Biochemist: The target is the ubiquinol-cytochrome C chaperone from Ponticaulis.

Its sequence is: MMFLSRLFSQKSGPKSVAARLFDQLNRQSRQIELFAEGRVPDTFEGRFEAVTLHAAILMRRLKLAGPSGARVAQKLFENIFSNFDYAFREAGVGDLIVGKKMRKLAEGFYGRIRAYESAFEGEGSIAEVISRNLMVDASAEDLQAATHYTEAAVAALDAQSEDSLFAGELDWPAATEFFFG

The starting minibinder is: SDRERLFDMLLEVFGDNIKLIMRPWWILVMDPFISEEDAEEFIRSLARLMSKKLGEDEEEIVELLRRIKRSQ

Here is the predicted structure of the unmutated complex.
């Protein structure tokens, strides 16, 4: 019974919800304050790390919503990797090489998600995961700003309802509120 | 590693169709919610397909996929 009401209630199946959340994740990951000098490198690798941080935050929230959230997270994951694949091909990376690069990204993504999840649960330091992956040369001030931004994003998503989540309409904090300069 | 071998096998079976590669990857490596029964059914179905496409022993593939799922 609940399947039919979910199908029609929000005009949103898991694929449609994931697409909207993916658009939000992309906007958050591209905030220019993240990429200022000494912060996230403006390279493919830096953009991968920024996407992966925001994916960790969003997938954590989706996980809290149980199996329905997991279905959305699966579609989100597929969209993220389709986008990486497209980016490599658009940059002229040959077909034979793209698969190898995608394998490395898949392993790296898995490792980052686990590290961030542990940190969000208090079994590690958010700052430490950020300093090792996202902002390897950051000043103490920038590292603190990134950490507070991340904590605020986790809290903001926690505070928003499952209805907003499954509508694909989440409010994220703005990096401008945390980074100065 | 077992996950690297899985990815290479998926790439060979599904070609460059990244969504068809990443879907089994999610189920075996990332998904915390799939039941043991559904996971086993998926593993058997995937192993059968991979065995036919790769010419490798189906039960050896089953054991690889089980190891990966358990290590999640």
């Amino acid at each position: 019974m609940m399947f039919l009401s979910r199908l029609f209630s929000q005009k949103s199946g898991p694929k449609s919800v994931a697409a909207r959340l993916f658009d939000q994740l992309n906007r958050q990951s591209r905030q220019i304050e993240l990429f200022a000098e000494g912060r996230v490198p403006d390279t493919f690798e830096g953009r991968f790390e920024a996407v992966t941080l925001h994916a960790a935050i969003l997938m954590r929230r989706l996980k809290l919503a149980g199996p329905s959230g997991a279905r959305v997270a699966q579609k989100l994951f597929e969209n993220i990797f389709s986008n990486f694949d497209y980016a490599f091909r658009e940059a002229g990376v040959g077909d034979l090489i793209v698969g190898k690069k995608m394998r490395k990204l898949a392993e790296g993504f898995y490792g980052r998600i686990r590290a961030y999840e542990s940190a969000f649960e208090g079994e590690g330091s958010i700052a430490e995961v950020i300093s090792r992956n996202l902002m390897v040369d950051a000043s103490a001030e920038d590292l603190q700003a990134a950490t507070h931004y991340t904590e605020a994003a986790v809290a903001a998503l926690d505070a928003q309802s499952e209805d907003s989540l499954f509508a694909g309409e989440l409010d994220w904090p703005a990096a401008t509120e945390f980074f100065f300069g | 590693s077992d996950r690297e071998r899985l990815f290479d096998m998926l790439l060979e079976v599904f070609g460059d169709n990244i969504k068809l590669i990443m879907r089994p990857w999610w189920i075996l490596v990332m998904d915390p919610f799939i039941s043991e029964e559904d996971a086993e059914e998926f593993i058997r179905s995937l192993a059968r397909l991979m065995s036919k496409k790769l010419g490798e022993d189906e039960e050896e593939i089953v054991e690889l996929l089980r190891r990966i799922k358990r290590s999640q």

Structural biologist: All the structures and outcomes we discuss are computed predictions, plausible but untested by experiment.

Biochemist: The first trial makes two swaps in the binder, R3→K and F33→I. What happens?

Structural biologist: R3, in helix 1, forms a salt bridge with target E107 and lies against target Y110. F33, in a loop, covers target K63, G66 and A70. Predicted affinity falls, so the starting design remains the running best. K3 loses E107 and I33 loses G66, although binder M30 gains target F77. Either shorter side chain could be responsible.

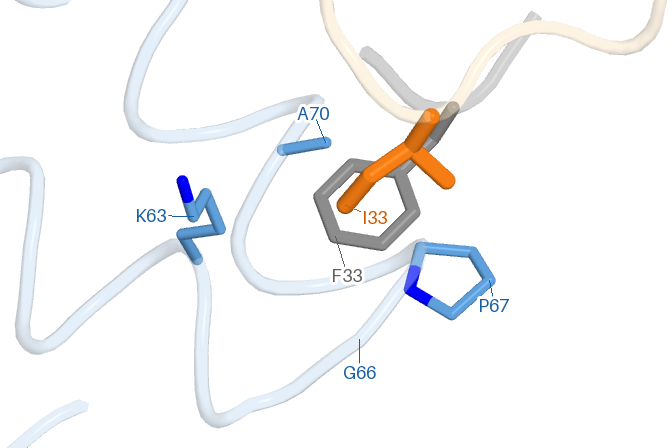
Binder F33→I beside target K63, G66, P67 and A70, with the old side chain gray, the new one orange and target residues blue. Each close-up shows one of several predicted models, with close polar atoms joined by dashes; some don't hold up in repeat predictions, and the text doesn't count them.

Biochemist: What about Q72→N, at the binder's C-terminus?

Structural biologist: Q72 only grazes target Y110. Predicted affinity holds about level, and the swap is dropped. N72 rests against Y110 and hydrogen-bonds to it, but a bond from a presumably mobile chain end may be worth little.

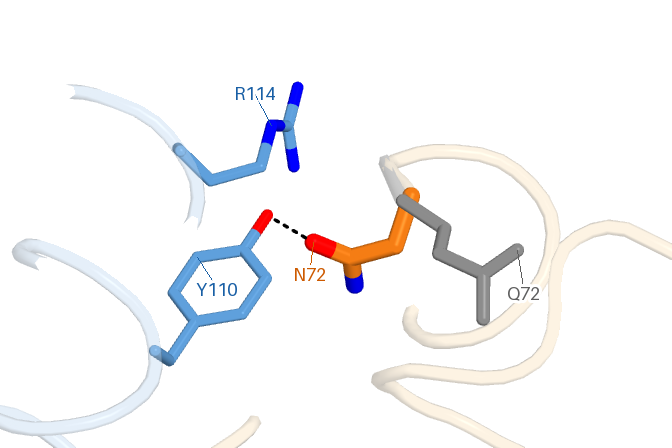
Binder Q72→N with target Y110 and R114.

Biochemist: How does the binder fare with D8→E, L11→F and I18→L?

Structural biologist: In helix 1, D8 makes a salt bridge with target R103 and L11 sits over target G99. In helix 2, I18 meets target S82, D85 and M102. Predicted affinity falls sharply, and none is kept. E8 loses the salt bridge, F11 stays on G99, and L18 loses S82. Charge and hydrophobic character are preserved, so side-chain shape probably matters here, though the effects can't be separated.

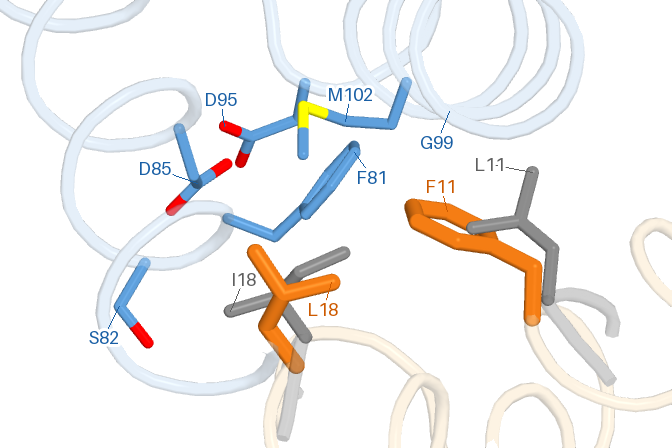
Binder I18→L and L11→F among target S82, D85, G99 and M102.

Biochemist: And K19→R with W25→Y, both in the binder's helix 2?

Structural biologist: K19 just brushes target E78, N79 and S82, while W25 lies across target F77, A106 and E107. Predicted affinity rises, making this the running best. R19 forms a salt bridge with E78 and a hydrogen bond with N79, and Y25 keeps F77 and A106. Binder I18 also gains target F81, while binder M30 loses target F109. Arginine's broad charged tip can serve neighbouring polar partners at once, which may explain the gain, but the tyrosine could contribute too.

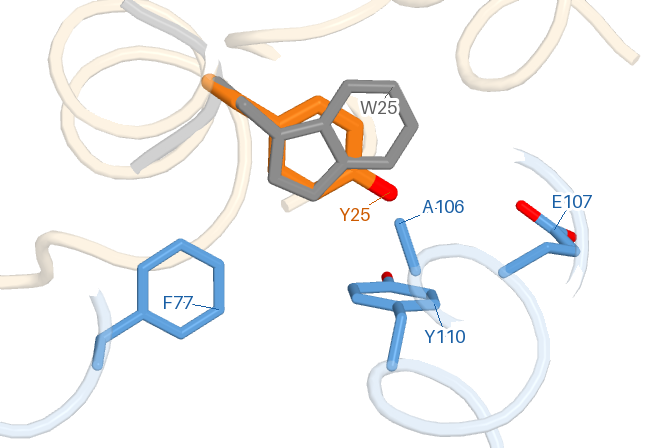
Binder W25→Y with target F77, A106, E107 and Y110.

Biochemist: What does M30→F do, further along that helix?

Structural biologist: M30 touches target Y110 and I113. With this swap alone, predicted affinity rises, and F30 joins the running best. The ring keeps both partners and adds target F77 and F109, so it probably fills this largely aromatic patch better than flexible methionine does. The gain comes despite binder E4 now lying near the like-charged target E107.

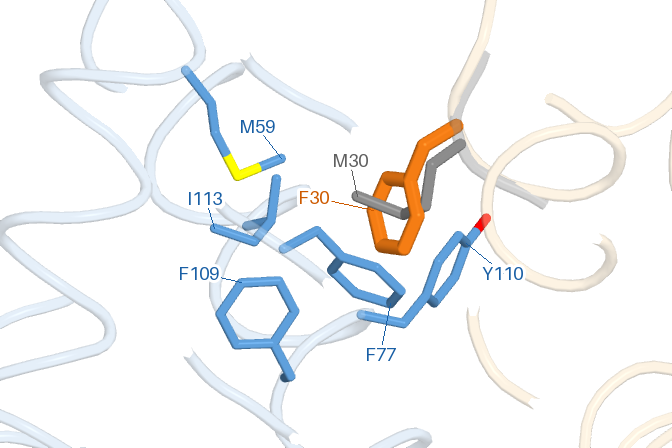
Binder M30→F among target M59, F77, F109, Y110 and I113.

Biochemist: What comes of E4→Q, M22→Q and R23→H in the binder?

Structural biologist: E4 lies against target R103 and E107, and M22 against target F77 and F81. R23 forms a salt bridge with target E78, close to the positive target K75. There is a large fall in predicted affinity, and the swaps are discarded. The variant can't be placed reliably, so its contacts are unknown. Putting a polar amide against aromatic rings and removing arginine's charge are both plausible costs.

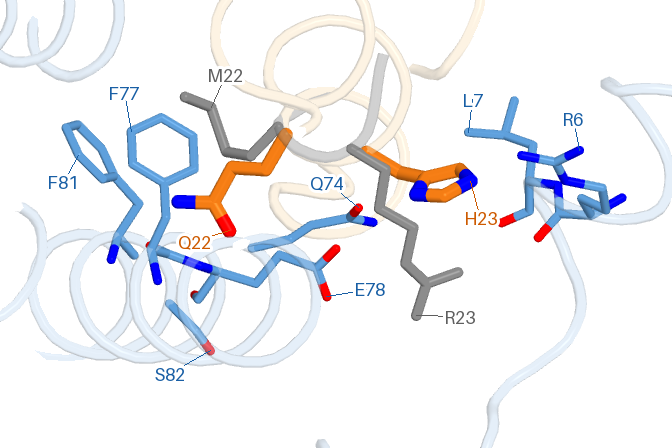
Binder R23→H and M22→Q, laid onto the earlier design's pose, near target F77, E78 and F81.

Biochemist: How does Q72→N behave on the current running best?

Structural biologist: Here binder Q72 makes glancing contact with target R114. Predicted affinity is essentially unchanged, so glutamine stays. N72 meets R114 just as lightly, suggesting that this end of the binder contributes little.

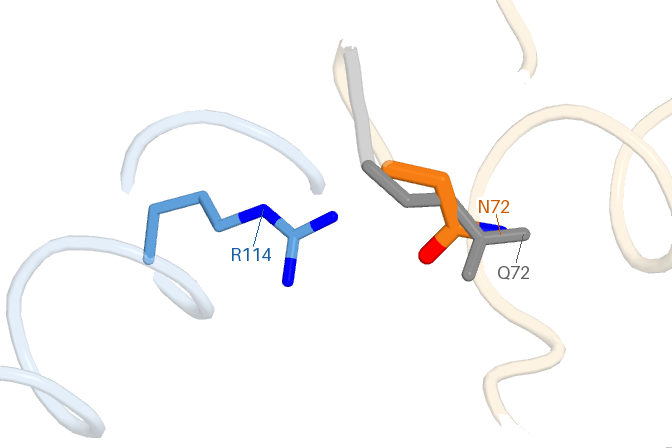
Binder Q72→N beside target R114.

Biochemist: What about binder swaps F7→S and L20→F?

Structural biologist: F7, in helix 1, nestles against target M102, R103 and A106. L20, in helix 2, has no lasting contact with the target. Predicted affinity falls steeply, and the running best stands. No dependable binding arrangement emerges. Small, polar serine is unlikely to replace the ring's packing, though the added bulk at position 20 might also hurt.

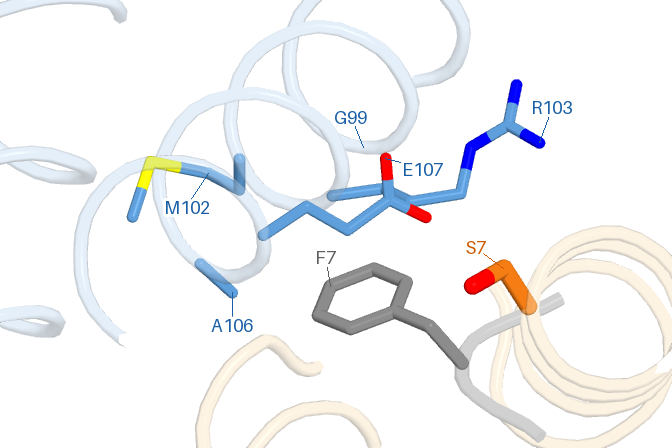
Binder F7→S near target M102, R103 and A106.

Biochemist: And P24→I, in the binder's helix 2?

Structural biologist: P24 has no consistent partner on the target. Predicted affinity hardly moves, and the swap isn't kept. I24 reaches target L7, but binder I18 loses target F81 and S82, and binder P32 loses target K63. The gain and losses may cancel.

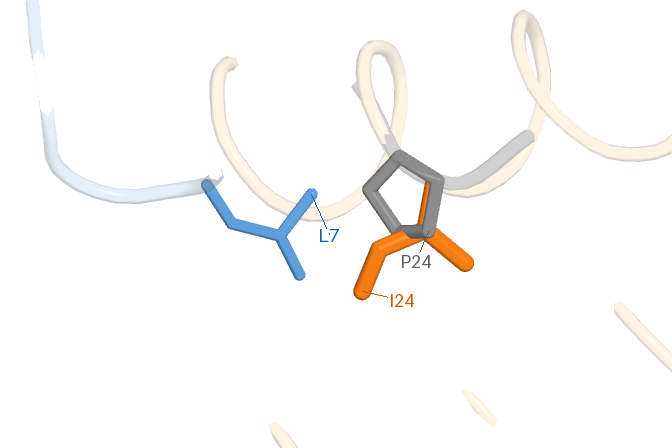
Binder P24→I beside target L7.

Biochemist: What happens with I18→F, F30→A and D38→E in the binder?

Structural biologist: I18 contacts target F81, S82, D85 and M102, and F30 contacts target F77, F109, Y110 and I113. D38, in helix 3, has no regular target contact. Predicted affinity falls a long way, so all are dropped. The modelled placement is too uncertain to give new contacts. Alanine probably leaves the aromatic patch unfilled, and a ring at 18 may crowd its site, but neither effect is isolated.

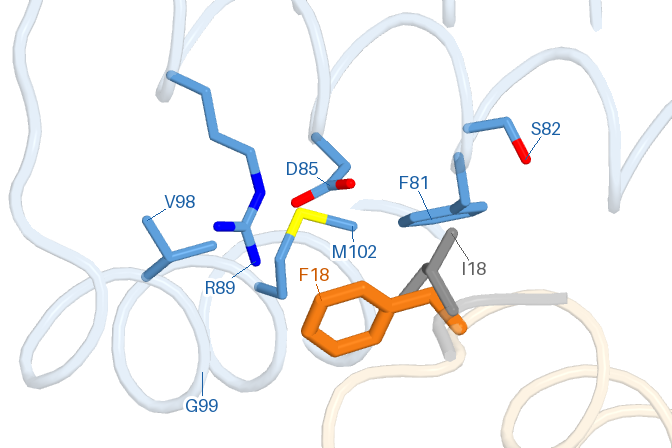
Binder I18→F among target F81, S82, D85 and M102.

Biochemist: How about P32→E, in the binder's loop after helix 2?

Structural biologist: P32 leans on target K63. Predicted affinity rises, and E32 is carried forward. Glutamate preserves that contact and adds a salt bridge to the lysine. Pairing with a charge that proline cannot complement is the likely benefit.

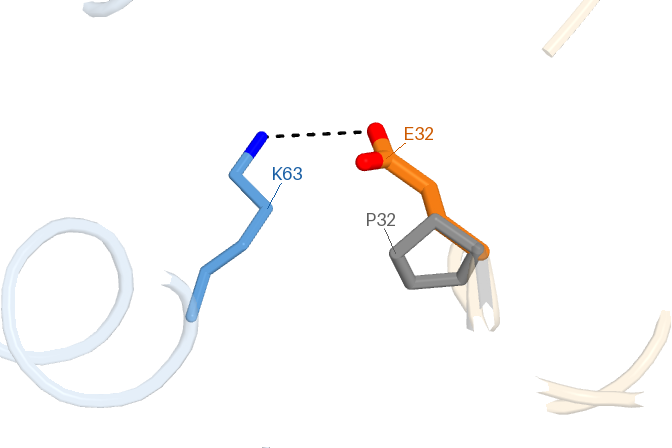
Binder P32→E beside target K63.

Biochemist: What if F30→M restores the binder's original methionine?

Structural biologist: F30 now touches target F77, F109, Y110, I113 and R114. Predicted affinity falls, so phenylalanine stays. M30 retains only Y110 and I113, and binder V29 loses its backbone hydrogen bond to R114. Binder E32 also loses its packing against target K63 and lies near the negative target E117. The ring seems both to fill its patch and to position its neighbours.

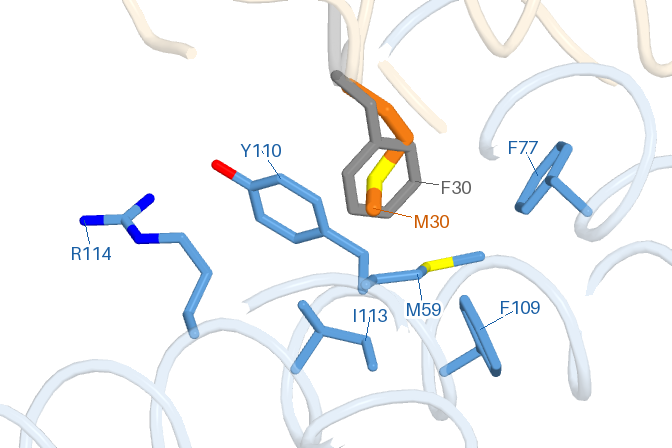
Binder F30→M with target F77, F109, Y110, I113 and R114.

Biochemist: What do P24→A, S45→A and K52→E do to the binder?

Structural biologist: Neither P24 in helix 2 nor S45 and K52 in helix 3 engage the target consistently. The result is a rise in predicted affinity, and all three enter the running best. A24 skims target L7, A45 settles against target F3, and E52 finds no partner. Binder L20 now meets target L7 and F8, and binder R23 hydrogen-bonds to the backbone of target L7. Binder I18 loses target F81, while binder D16 gives up both a salt bridge with target R89 and a like-charge approach to target D95. Removing proline may let helix 2 fit the target's N-terminal helix better, but no single swap can take the credit.

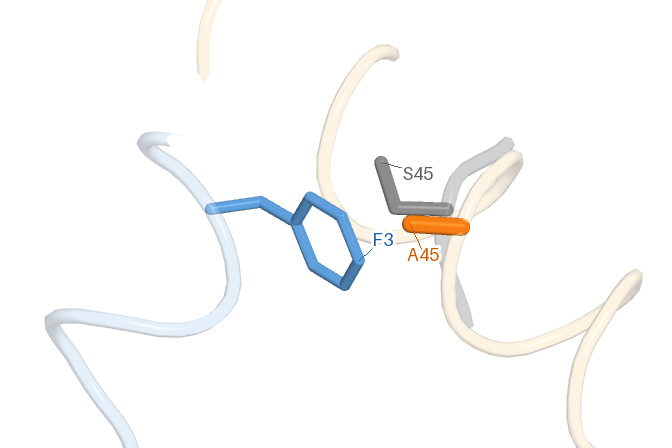
Binder S45→A beside target F3.

Biochemist: And E41→D, in the binder's helix 3?

Structural biologist: E41 has only faint contact with target F3. Predicted affinity stays about the same, as E41 is exchanged, so the running best is retained. D41 touches F3 just as faintly, so the acid's length seems unimportant.

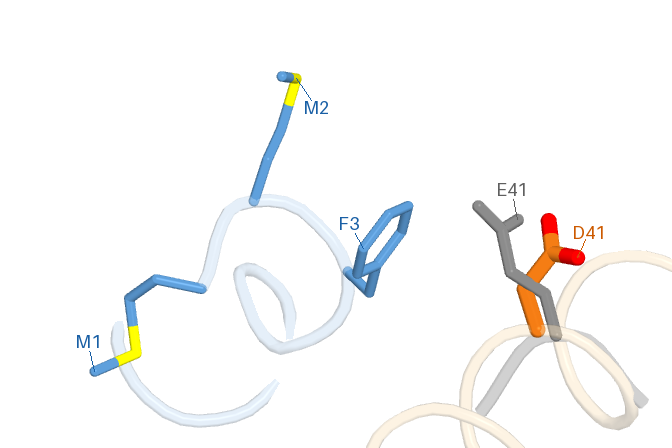
Binder E41→D near target M1, M2 and F3.

Biochemist: What follows from F30→K in the binder?

Structural biologist: F30 sits among target F77, F109, Y110, I113 and R114. Predicted affinity falls heavily, and the swap is rejected. K30 makes a salt bridge with target E117 but keeps only Y110 of the old partners. Binder V29 loses its backbone hydrogen bond to R114, and binder R3 comes near that same positive residue. A new ion pair apparently cannot repay the lost hydrophobic packing.

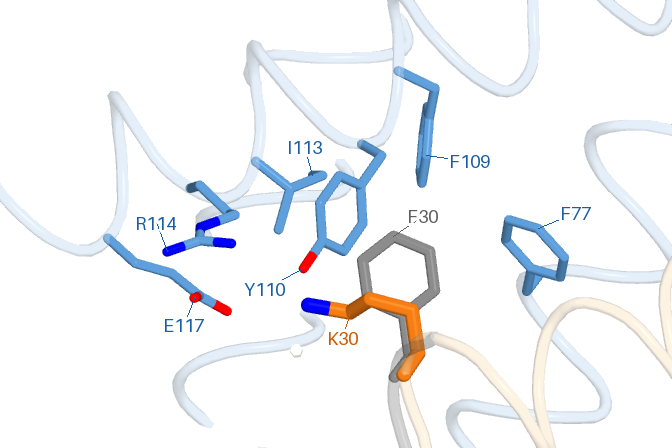
Binder F30→K with target F77, F109, Y110, I113, R114 and E117.

Biochemist: How do binder swaps Y25→L and E41→K turn out?

Structural biologist: Y25 rests on target F77 and A106, while E41 grazes target F3. Predicted affinity falls, and neither is kept. L25 scarcely reaches F77 and A106, and K41 has no stable contact. Binder R3 loses its salt bridge with target E107, and binder L20 loses target L7 and F8. Leucine may be too short to stand in for a ring, although the charge reversal could share the blame.

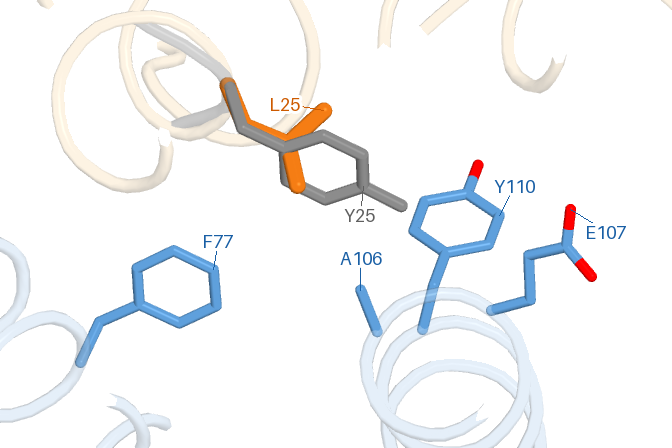
Binder Y25→L with target F77, A106, E107 and Y110.

Biochemist: What about E41→I by itself?

Structural biologist: Binder E41 again starts at the fringe of target F3. There is no real change in predicted affinity, so glutamate remains. I41 makes no persistent contact, which suggests that this position is too peripheral for a hydrophobic side chain to help.

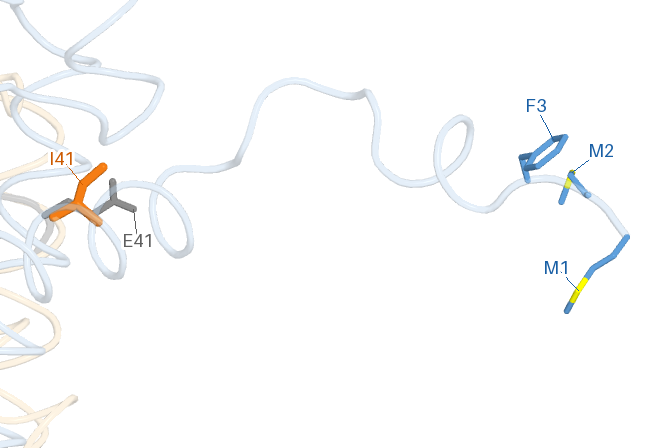
Binder E41→I near target M1, M2 and F3.

Biochemist: And M22→Q with A45→V in the binder?

Structural biologist: M22 lies against target F77 and F81, and A45 against target F3. Predicted affinity falls sharply, leaving the running best as it is. Q22 keeps F81, touches target E78 and hydrogen-bonds to target Y110, but loses F77. V45 shifts to target L4. Binder Y25 trades F77 for Y110, and binder R3 loses both Y110 and its salt bridge with target E107. A polar group probably disrupts the packing around F77. Both trials containing Q22 fare badly, though neither tests it alone.

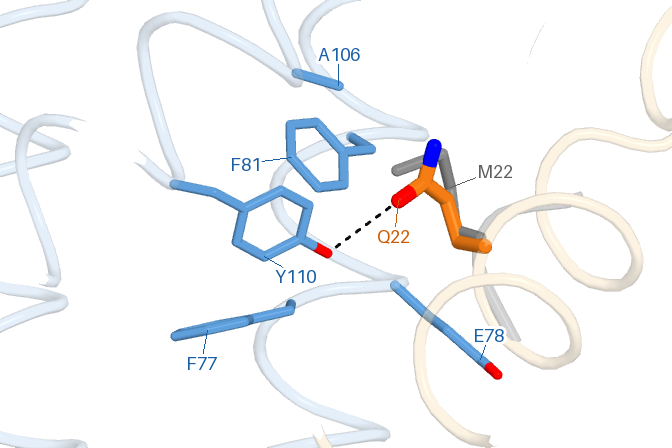
Binder M22→Q among target F77, E78, F81, A106 and Y110.

Biochemist: Which design is best overall?

Structural biologist: The one carrying K19→R, P24→A, W25→Y, M30→F, P32→E, S45→A and K52→E. Its predicted affinity is far above the starting design's, and its interface is modelled with confidence.

Its sequence is: SDRERLFDMLLEVFGDNIRLIMRAYWILVFDEFISEEDAEEFIRALARLMSEKLGEDEEEIVELLRRIKRSQ

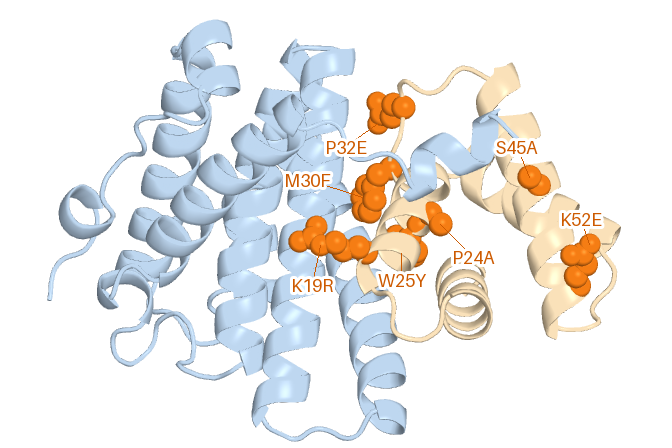
The whole final complex, with the target pale blue, the binder pale orange and side chains that differ from the start as orange spheres.

Biochemist: So what does this target want from a binder?

Structural biologist: The predictions favor a hydrophobic face on helix 2, with binder M22, Y25, W26 and F30 gathered around target F77. The evidence is clearest for phenylalanine at 30, while W26 is never varied. Binder F7 and I18 extend that face toward target M102.

Around it, they favor complementary charges: binder E32 for target K63, which a single swap supports, along with binder R19 and R23 for target E78, binder R3 for target E107, and binder D8 for target R103. Alanines at binder positions 24 and 45, beside the target's N-terminal helix, are favored as part of a combined change. Single swaps at binder positions 41 and 72 make little difference.

The predictions argue against methionine or lysine at binder position 30. Less directly, because other swaps come along, they also argue against losing the rings at 7, 25 or 33, reshaping I18, or putting a polar side chain at 22. Above all, they disfavor trading central hydrophobic packing for a new hydrogen bond or salt bridge.